What makes a nanobody fit the acidic, aromatic patch of a DUF2625 domain-containing protein

Target, a DUF2625 domain-containing protein from Eubacteriales: MKSEMLLKELNIKENVWFFKDTDNKIIEDFKNKYDMFKDKFFYDQFINSGGFIVDNWIRIYGCGILNVVEKNILYNKDNYVDILIGEDILGGLFALKNEYVYYYAPDSNEWENLEIYYTQFLNWILNSPDNVNKFYQYFRWNNWKKDCKNIKITEGILFYPLLQFEYDIEKRSKKVISIDELIRLNLRL
Starting binder, a nanobody (VHH): DVQLVESGGGLVQPGGSLRLSCAASGRTLSTFIMGWFRQAPGKAREFVVAISRGGRTKDAVSLEGRFTISRDNAKNTVYLQINSLRPEDTAVYYCASNDHYYLRYVSDPDMYDYWGQGTLVTVSS

Modelled complex:
């Protein structure tokens, strides 16, 4: 199992909420749809995990409660990316396209190539909190860690003014809504 | 830590060309976004051009494509090619670096962690 060391690490990290349980139907659907990736690290990880959440902010999908198959059916209908791999509480999306990690930015409403591979992305989100803070510099408010502790895995935060408008993050109003409603809003679905 | 040293500045005539260099030490530039900024006397520092890890570039639209960034990872060096020089291009030019992962914020000097000391370009008639 290529992902064994990662899964053991996820199980002990204090800032990670790891969902170990998988669903056999989701695994079967995933294998049928993504067989072309069967030798990739992320494939092995996804069939052996239900997903995980870092700092109550970034959610990485799997074959369980953070259902990768469902998210891709809903939000990758045109197959612009190869596979959606995660989301954040802003309703941004992470994906793989031609082996690179892409980010759908809720402030620009565009896919942006991060020019890193999946394993580099994992190391970044798990081991580089200062760089993650810089990535989210204009969208993380002073009290974000405390506020995000109460956000359910099915929820995200809608800001007003909307993130595409320049505004001080500390002065925006915030509303907890369904993550799926937020993703649909950002994708204009 | 990264240390950046610019060179290649000097006095040039309008319409001429100049190539600035930014040599890095301490870490390999291939993992960084690199940018060029400039500051004219009495003006705020302004964005010129940036290059991603993979070679994608973003430039300031007001500069009309006269400024081209390139990188040579083998020499750990970034270049700024300045063409069709004008008197208003007179400024101190700064190289900057950041391990940020995409080009969206590259025009904001606050996104760059490491800065060189600058090299003066003077364009005089």
């Amino acid at each position: 199992m290529k992902s064994e060391m990662l899964l053991k690490e996820l199980n002990i990290k204090e800032n990670v909420w790891f969902f170990k349980d998988t669903d056999n139907k989701i695994i079967e659907d995933f294998k049928n749809k993504y067989d072309m990736f069967k030798d990739k690290f992320f494939y092995d990880q996804f069939i052996n995990s239900g997903g995980f959440i870092v700092d109550n902010w970034i959610r990485i999908y799997g074959c369980g409660i953070l259902n990768v198959v469902e998210k891709n059916i809903l939000y990758n209908k045109d197959n612009y990316v190869d596979i959606l791999i995660g989301e954040d509480i802003l309703g941004g999306l992470f994906a793989l396209k031609n082996e690179y990690v892409y980010y759908y930015a809720p402030d620009s409403n565009e896919w942006e190539n991060l020019e890193i591979y999946y394993t580099q992305f994992l190391n970044w989100i798990l081991n580089s909190p200062d760089n993650v803070n810089k990535f989210y510099q204009y969208f993380r408010w002073n009290n974000w860690k405390k506020d995000c502790k109460n956000i359910k895995i099915t929820e995200g935060i809608l800001f007003y003014p909307l993130l595409q408008f320049e505004y001080d993050i500390e002065k925006r109003s915030k509303k907890v809504i369904s993550i799926d409603e937020l993703i649909r809003l950002n994708l204009r679905l | 830590d990264v240390q950046l040293v610019e060179s290649g500045g000097g006095l040039v005539q309008p319409g001429g060309s100049l190539r600035l260099s930014c040599a890095a030490s301490g870490r390999t530039l291939s993992t960084f976004i690199m940018g060029w900024f400039r500051q004219a006397p009495g003006k705020a520092r302004e964005f010129v051009v940036a290059i991603s890890r993979g070679g994608r570039t973003k430039d300031a639209v007001s500069l009309e494509g006269r400024f081209t960034i390139s990188r040579d990872n083998a020499k750990n060096t970034v270049y700024l090619q300045i063409n069709s020089l004008r008197p208003e291009d007179t400024a101190v030019y700064y190289c900057a670096s950041n391990d940020h992962y995409y080009l969206r914020y590259v025009s904001d000097p606050d996104m760059y962690d490491y800065w060189g000391q600058g090299t003066l370009v003077t364009v005089s008639s």

Residue numbers run sequentially along each chain, so they are not a standard antibody numbering scheme. The starting nanobody used CDR2 and a long CDR3. In CDR2, S52, R53 and G54 hydrogen-bonded to E115 on a target loop. In CDR3, H100, Y101 and Y102 lay against a greasy area formed by the target's L114, I116, W124 and F135. R104 formed salt bridges with the target's D107 and E112, Y105 and D108 met its Y138, and D113 paired with its K134. The structures are models, and every effect on binding described here comes from a computed interface score, not from an experiment.

The first variant carried R to H at position 104 and D to I at position 108, both in CDR3. It gave a predicted loss, so the running best stayed as it was. R104 had been paired with the target's acidic D107 and E112, and D108 had hydrogen-bonded to its Y138. The model did not settle on a binding arrangement for the variant, so its new contacts can't be read. Isoleucine cannot hydrogen-bond through its side chain, which may have contributed, but the two edits were not separated.

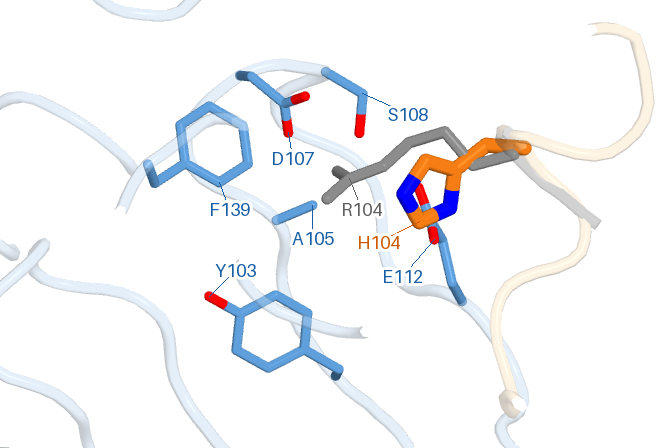
Close-up of R to H at position 104, laid onto the earlier design's pose, with the old side chain gray, the new one orange and target residues Y103, A105, D107, S108, E112 and F139 blue. Only one of the repeated predictions is pictured each time, with dashes for its possible hydrogen bonds; only those that persist from model to model count as bonds in the text.

Next came R to W at position 56 in CDR2, with N to Y at position 98 at the start of CDR3. Predicted affinity was lower, and neither edit was kept. Before the change, R56 only grazed the target's N113 and E115, and N98 had no lasting contact. Both edits brought in large aromatic rings, and the model gave no dependable placement for the result. Bulk at the edge of the interface may have been hard to accommodate, though the old contacts alone don't explain the loss.

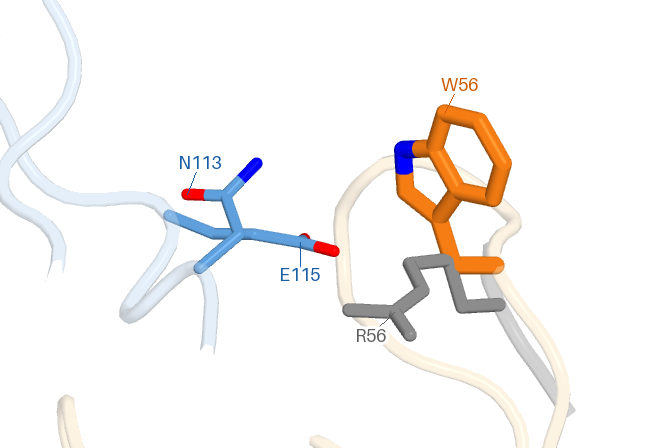
Close-up of R to W at position 56, with target residues N113 and E115.

Two neighbors in the middle of CDR3 changed together: Y to L at position 101 and Y to R at position 102. This variant was predicted to stabilize the complex by a large margin, and it became the running best. L101 kept the old contacts with the target's I116 and W124 and added L114 and F135. R102 stayed against F135 and gained salt bridges with D107 and E112. R104 kept its pairing with D107 but lost the one with E112, and R53 lost a backbone hydrogen bond to E115. A positive side chain beside two acidic ones probably helped, but L101 may share the credit.

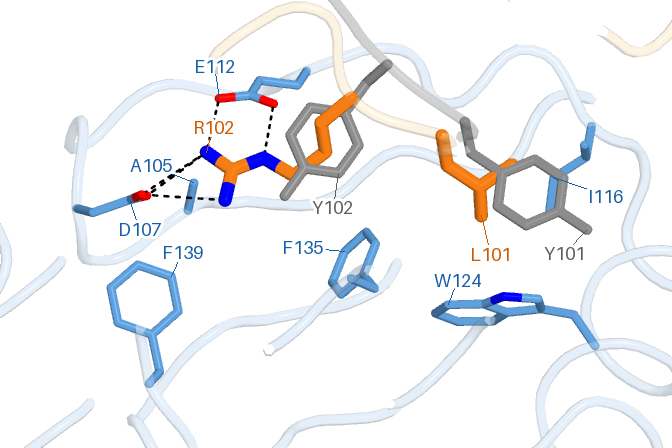
Close-up of Y to R at position 102 and Y to L at position 101, with target residues A105, D107, E112, I116, W124, F135 and F139.

The following variant had D to E at position 99 and D to R at position 108. It brought a further predicted gain, and both edits were carried forward. D99 had paired with the target's K134, whereas E99 merely brushed N131. At 108, a hydrogen bond to Y138 gave way to packing against that ring plus a salt bridge with the target's E166. The binder's D110 also picked up a hydrogen bond to Y138. The new charge pairing at 108 is a plausible reason for the gain, though the edits were tested only as a pair.

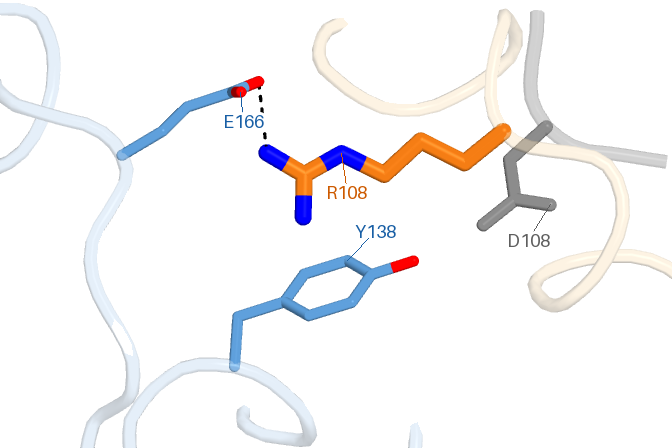
Close-up of D to R at position 108, with target residues Y138 and E166.

R to Y at position 104 was then combined with M to I at position 111. Predicted affinity was essentially unchanged, so the running best was retained. R104 had held the target's D107 through a salt bridge and a hydrogen bond to its backbone, while also touching S108. Y104 still lay against both residues but had no charge to offer. I111 settled against Y138, which M111 had only skimmed, and L103 gained a backbone hydrogen bond to E112. These small gains may have offset the lost charge pairing.

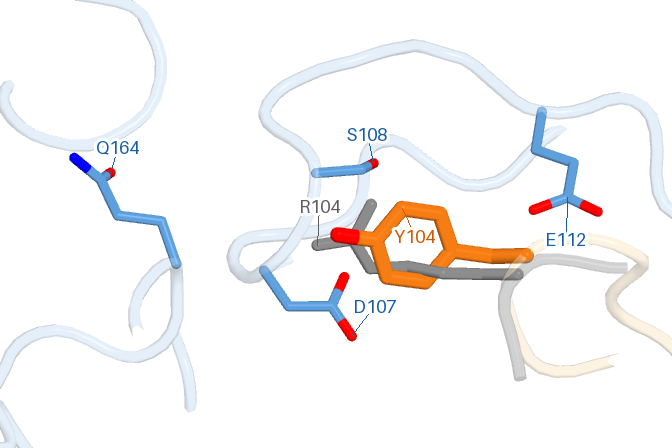
Close-up of R to Y at position 104, with target residues D107, S108, E112 and Q164.

Another variant paired H to N at position 100 with R to Y at position 102. It was predicted to destabilize the complex and was dropped. N100 kept the side-chain hydrogen bond to the backbone of the target's K134 but lost contact with the F135 ring. Y102 touched more residues than R102 had, adding A105 and E112, and it hydrogen-bonded to D107. What it could not do was form salt bridges with D107 and E112, and that loss of charge is a likely contributor.

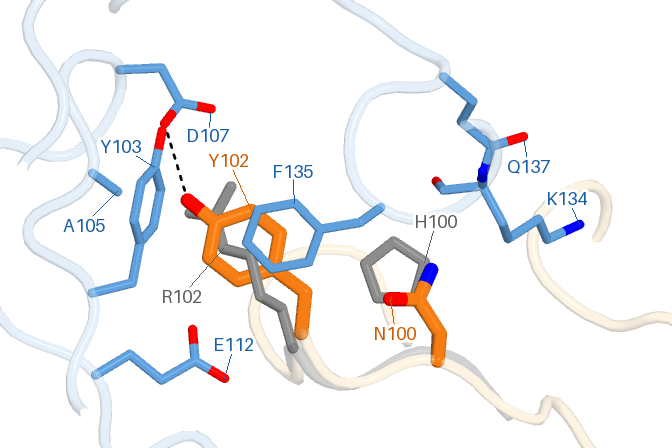
Close-up of R to Y at position 102 and H to N at position 100, with target residues Y103, A105, D107, E112, K134, F135 and Q137.

G to S at position 54 in CDR2 was tried with R to D at position 108, which restored the starting residue there. The result was a predicted loss, and R108 stayed in the running best. S54 kept the backbone hydrogen bond to the target's E115 and added a second hydrogen bond and packing. D108 regained its hydrogen bond to Y138 but gave up the salt bridge with E166, and D110 lost its own bond to Y138. An acidic side chain cannot pair with acidic E166, which fits the result, although S54 cannot be cleared of blame.

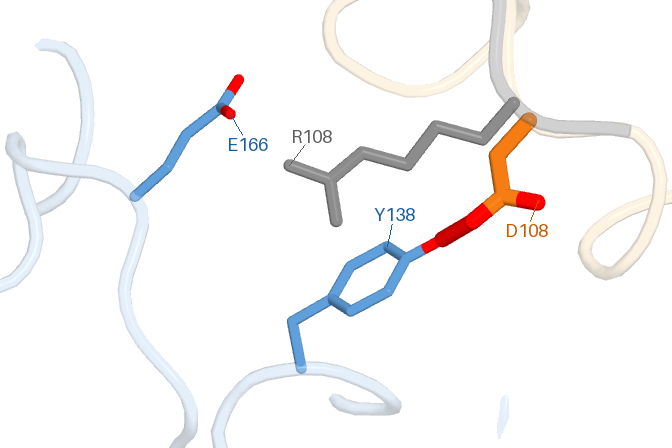
Close-up of R to D at position 108, with target residues Y138 and E166.

The next variant joined R to K at position 104 with M to L at position 111. The predicted effect was about neutral, and the running best did not change. K104 still hydrogen-bonded to the backbone of the target's D107 and lay against it, but the salt bridge and the contact with S108 were gone. L111 made a backbone hydrogen bond to K134. As with the earlier tyrosine at 104, modest losses and gains seem to have balanced.

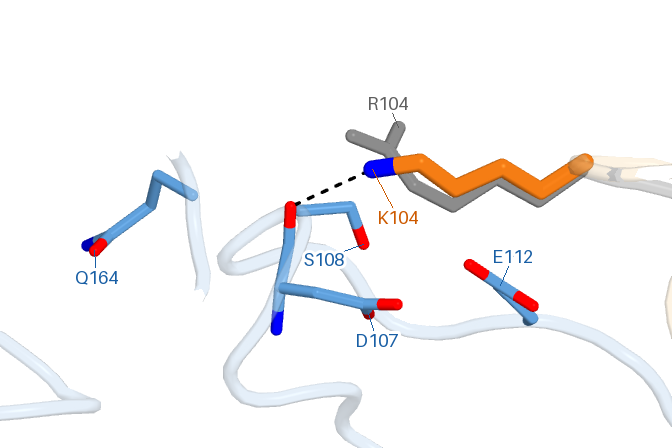
Close-up of R to K at position 104, with target residues D107, S108, E112 and Q164.

R to Y at position 53 in CDR2 went together with Y to R at position 105 in CDR3. A large predicted loss followed, and both edits were discarded. Y53 had less contact with the target's E115 than R53 did. R105 still touched Y138 but lost the hydrogen bond to D107 and the packing against F139, and it came near the target's R172. Repulsion between two positive charges may be part of the reason. A new hydrogen bond from E99 to N131 did not make up for it.

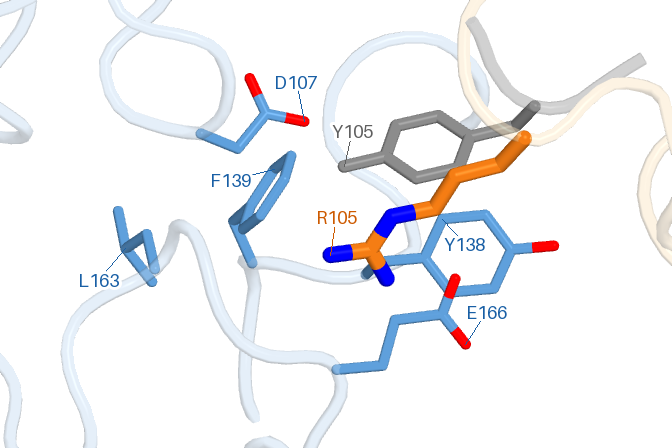
Close-up of Y to R at position 105, with target residues D107, Y138, F139, L163 and E166.

Three edits arrived at once: S to Y at position 52, H to Y at position 100 and R to W at position 102. Predicted affinity was much lower, and the running best stood. S52 had hydrogen-bonded to the target's E115, H100 to the backbone of K134, and R102 had paired with D107 and E112. No trustworthy arrangement emerged for the variant. Tryptophan cannot replace arginine's charge, and all three new side chains are bulky, so the loss cannot be pinned on one of them.

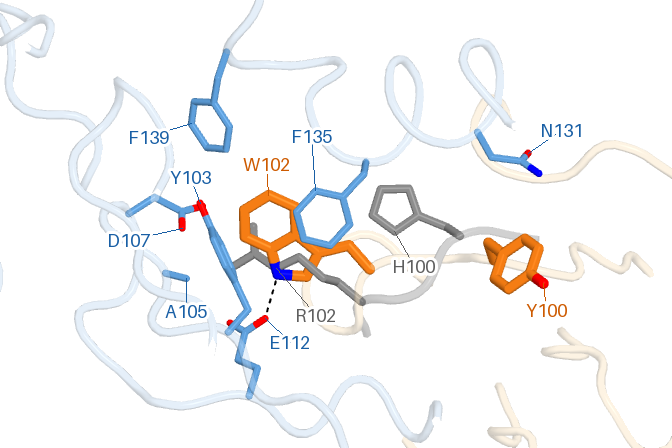
Close-up of R to W at position 102 and H to Y at position 100, with target residues Y103, A105, D107, E112, N131, F135 and F139.

S to G at position 52 was then tested with D to N at position 110. This variant was predicted to weaken binding, and it was not kept. G52 had no side chain with which to hold the target's E115, so that hydrogen bond vanished. N110 barely reached Y138, where D110 had made a hydrogen bond. Losing two polar contacts together is a reasonable explanation, with the share of each unknown.

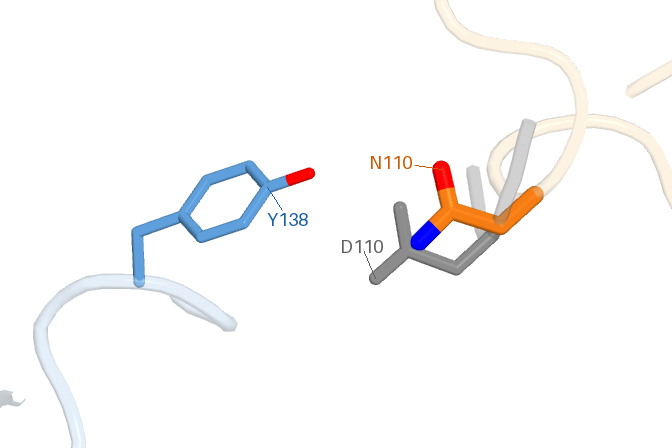
Close-up of D to N at position 110, with target residue Y138.

R to N at position 102 was combined with D to I at position 110. The predicted loss was large, and the running best was unchanged. R102 had bridged the target's D107 and E112 while lying against Y103 and F135, and D110 had hydrogen-bonded to Y138. The new contacts could not be modelled with confidence. Asparagine is shorter and uncharged, and isoleucine has no polar side chain, so both edits removed something useful on paper.

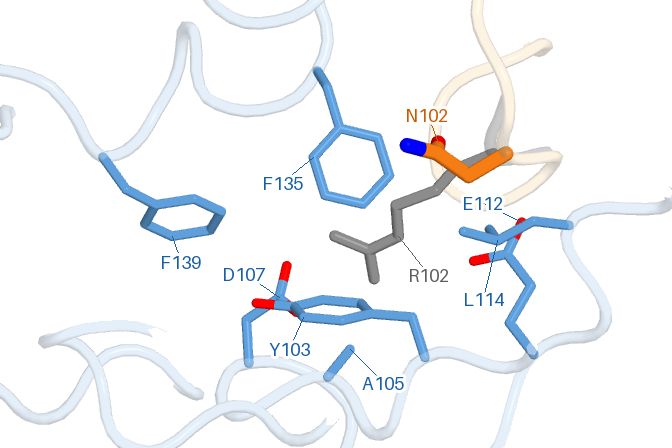
Close-up of R to N at position 102, with target residues Y103, A105, D107, E112, L114, F135 and F139.

Another pair was R to L at position 102 and R to W at position 108. It was predicted to destabilize the complex strongly, and it was set aside. Both arginines had faced acidic target residues: D107 and E112 for R102, E166 for R108. The variant's placement remained uncertain, but neither leucine nor tryptophan can form a salt bridge, which probably mattered.

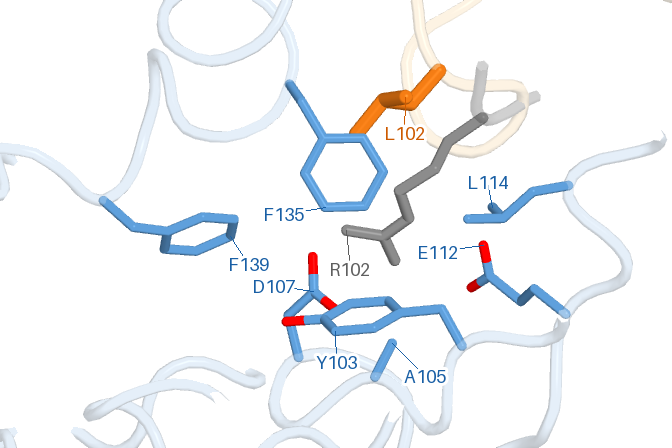
Close-up of R to L at position 102, laid onto the earlier design's pose, with target residues Y103, A105, D107, E112, L114, F135 and F139.

R to K at position 102 came with R to L at position 104. Again there was a large predicted loss, and the running best held. K102 kept the positive charge, while L104 removed the one that had faced the target's D107. With no reliable model of the variant, it is unclear whether lysine was a poor substitute at 102 or leucine a poor one at 104.

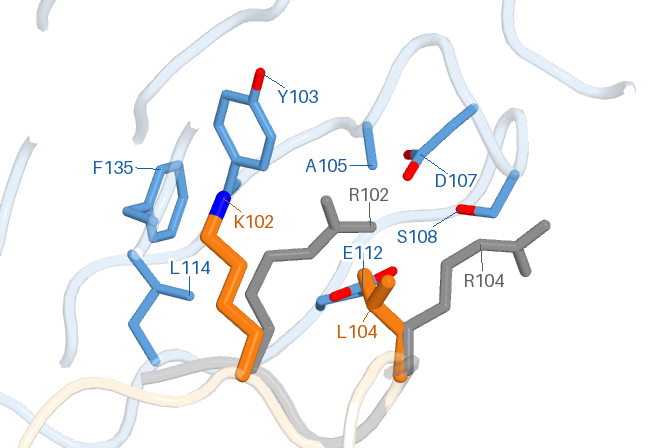
Close-up of R to K at position 102 and R to L at position 104, laid onto the earlier design's pose, with target residues Y103, A105, D107, S108, E112, L114 and F135.

The next variant had L to F at position 103, R to Y at position 104 and M to I at position 111. It gave a predicted gain, and all three edits joined the running best. The last two had been neutral as a pair on this same background, so the comparison points to F103 as the useful addition. The contacts don't show why: F103 made only a backbone hydrogen bond to the target's E112, as L103 had in the earlier pair. Y104 lay against S108 and I111 bonded to K134, both through modest contacts, while Y105 lost its contact with F139.

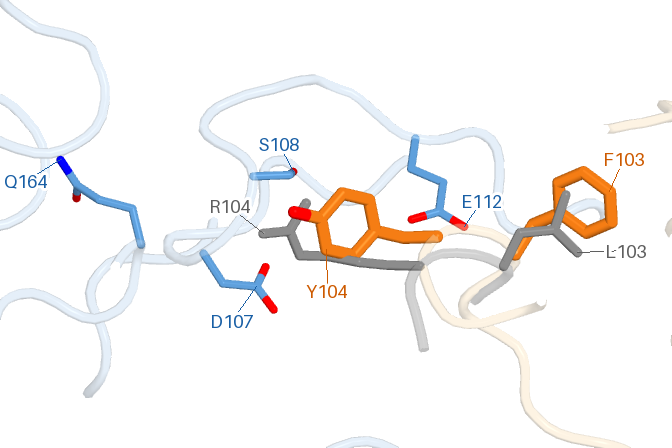
Close-up of R to Y at position 104 and L to F at position 103, with target residues D107, S108, E112 and Q164.

Finally, L to I at position 29 in CDR1 was joined by N to S at position 98. Predicted affinity was higher, and both edits were kept. Residue 29 had no lasting target contact before or after, and residue 98 only grazed K134 either way. Elsewhere, E99 gained a hydrogen bond to N131 and D113 packed against K134, while F103 and Y104 lost their backbone bonds to E112. The direct contacts of the edited residues don't explain the gain.

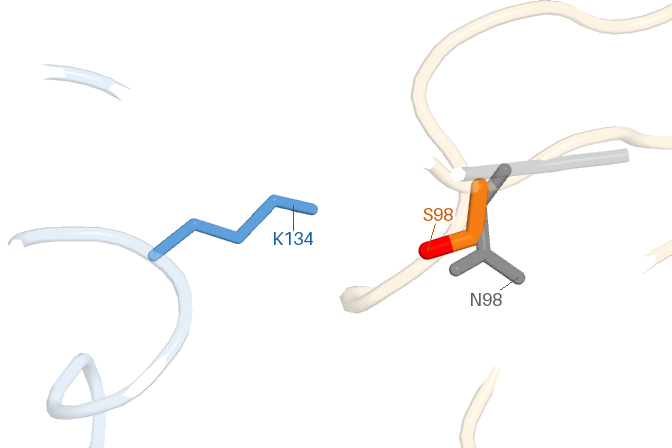
Close-up of N to S at position 98, with target residue K134.

That last variant was the best design overall, with a large predicted gain over the start.

Final binder: DVQLVESGGGLVQPGGSLRLSCAASGRTISTFIMGWFRQAPGKAREFVVAISRGGRTKDAVSLEGRFTISRDNAKNTVYLQINSLRPEDTAVYYCASSEHLRFYYVSRPDIYDYWGQGTLVTVSS

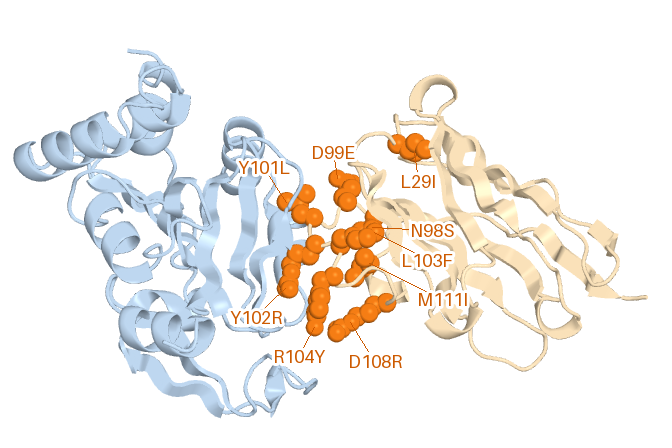
The whole final complex, with the target pale blue, the binder pale orange and the side chains that differ from the start shown as orange spheres.

What the predictions favor is a CDR3 that matches charge and grease to the right neighbors. Position 102 looks most demanding: arginine faces the target's D107 and E112 and lies against F135, and every replacement tried there (Y, W, N, L, K) came with a loss, though always beside another edit. Position 101 suits leucine, set among L114, I116, W124 and F135. Position 108 favors arginine near E166 and Y138; D and W there accompanied losses. Position 104 is more tolerant, since Y and K were about neutral in their pairs, while H and L appeared in losing ones.

Around these, keep small, polar S52 for E115, H100 for K134 and F135, Y105 for D107 and Y138, and D110 for Y138. Changes at each accompanied losses, but none was tested alone. Position 111 accepts a greasy side chain, and F103 seems helpful for reasons the contacts don't reveal. Avoid giving up positive charge opposite D107, E112 and E166, adding it near the target's R172, or placing large aromatics at 52, 56 or 98, with the caution that these warnings come from combined edits.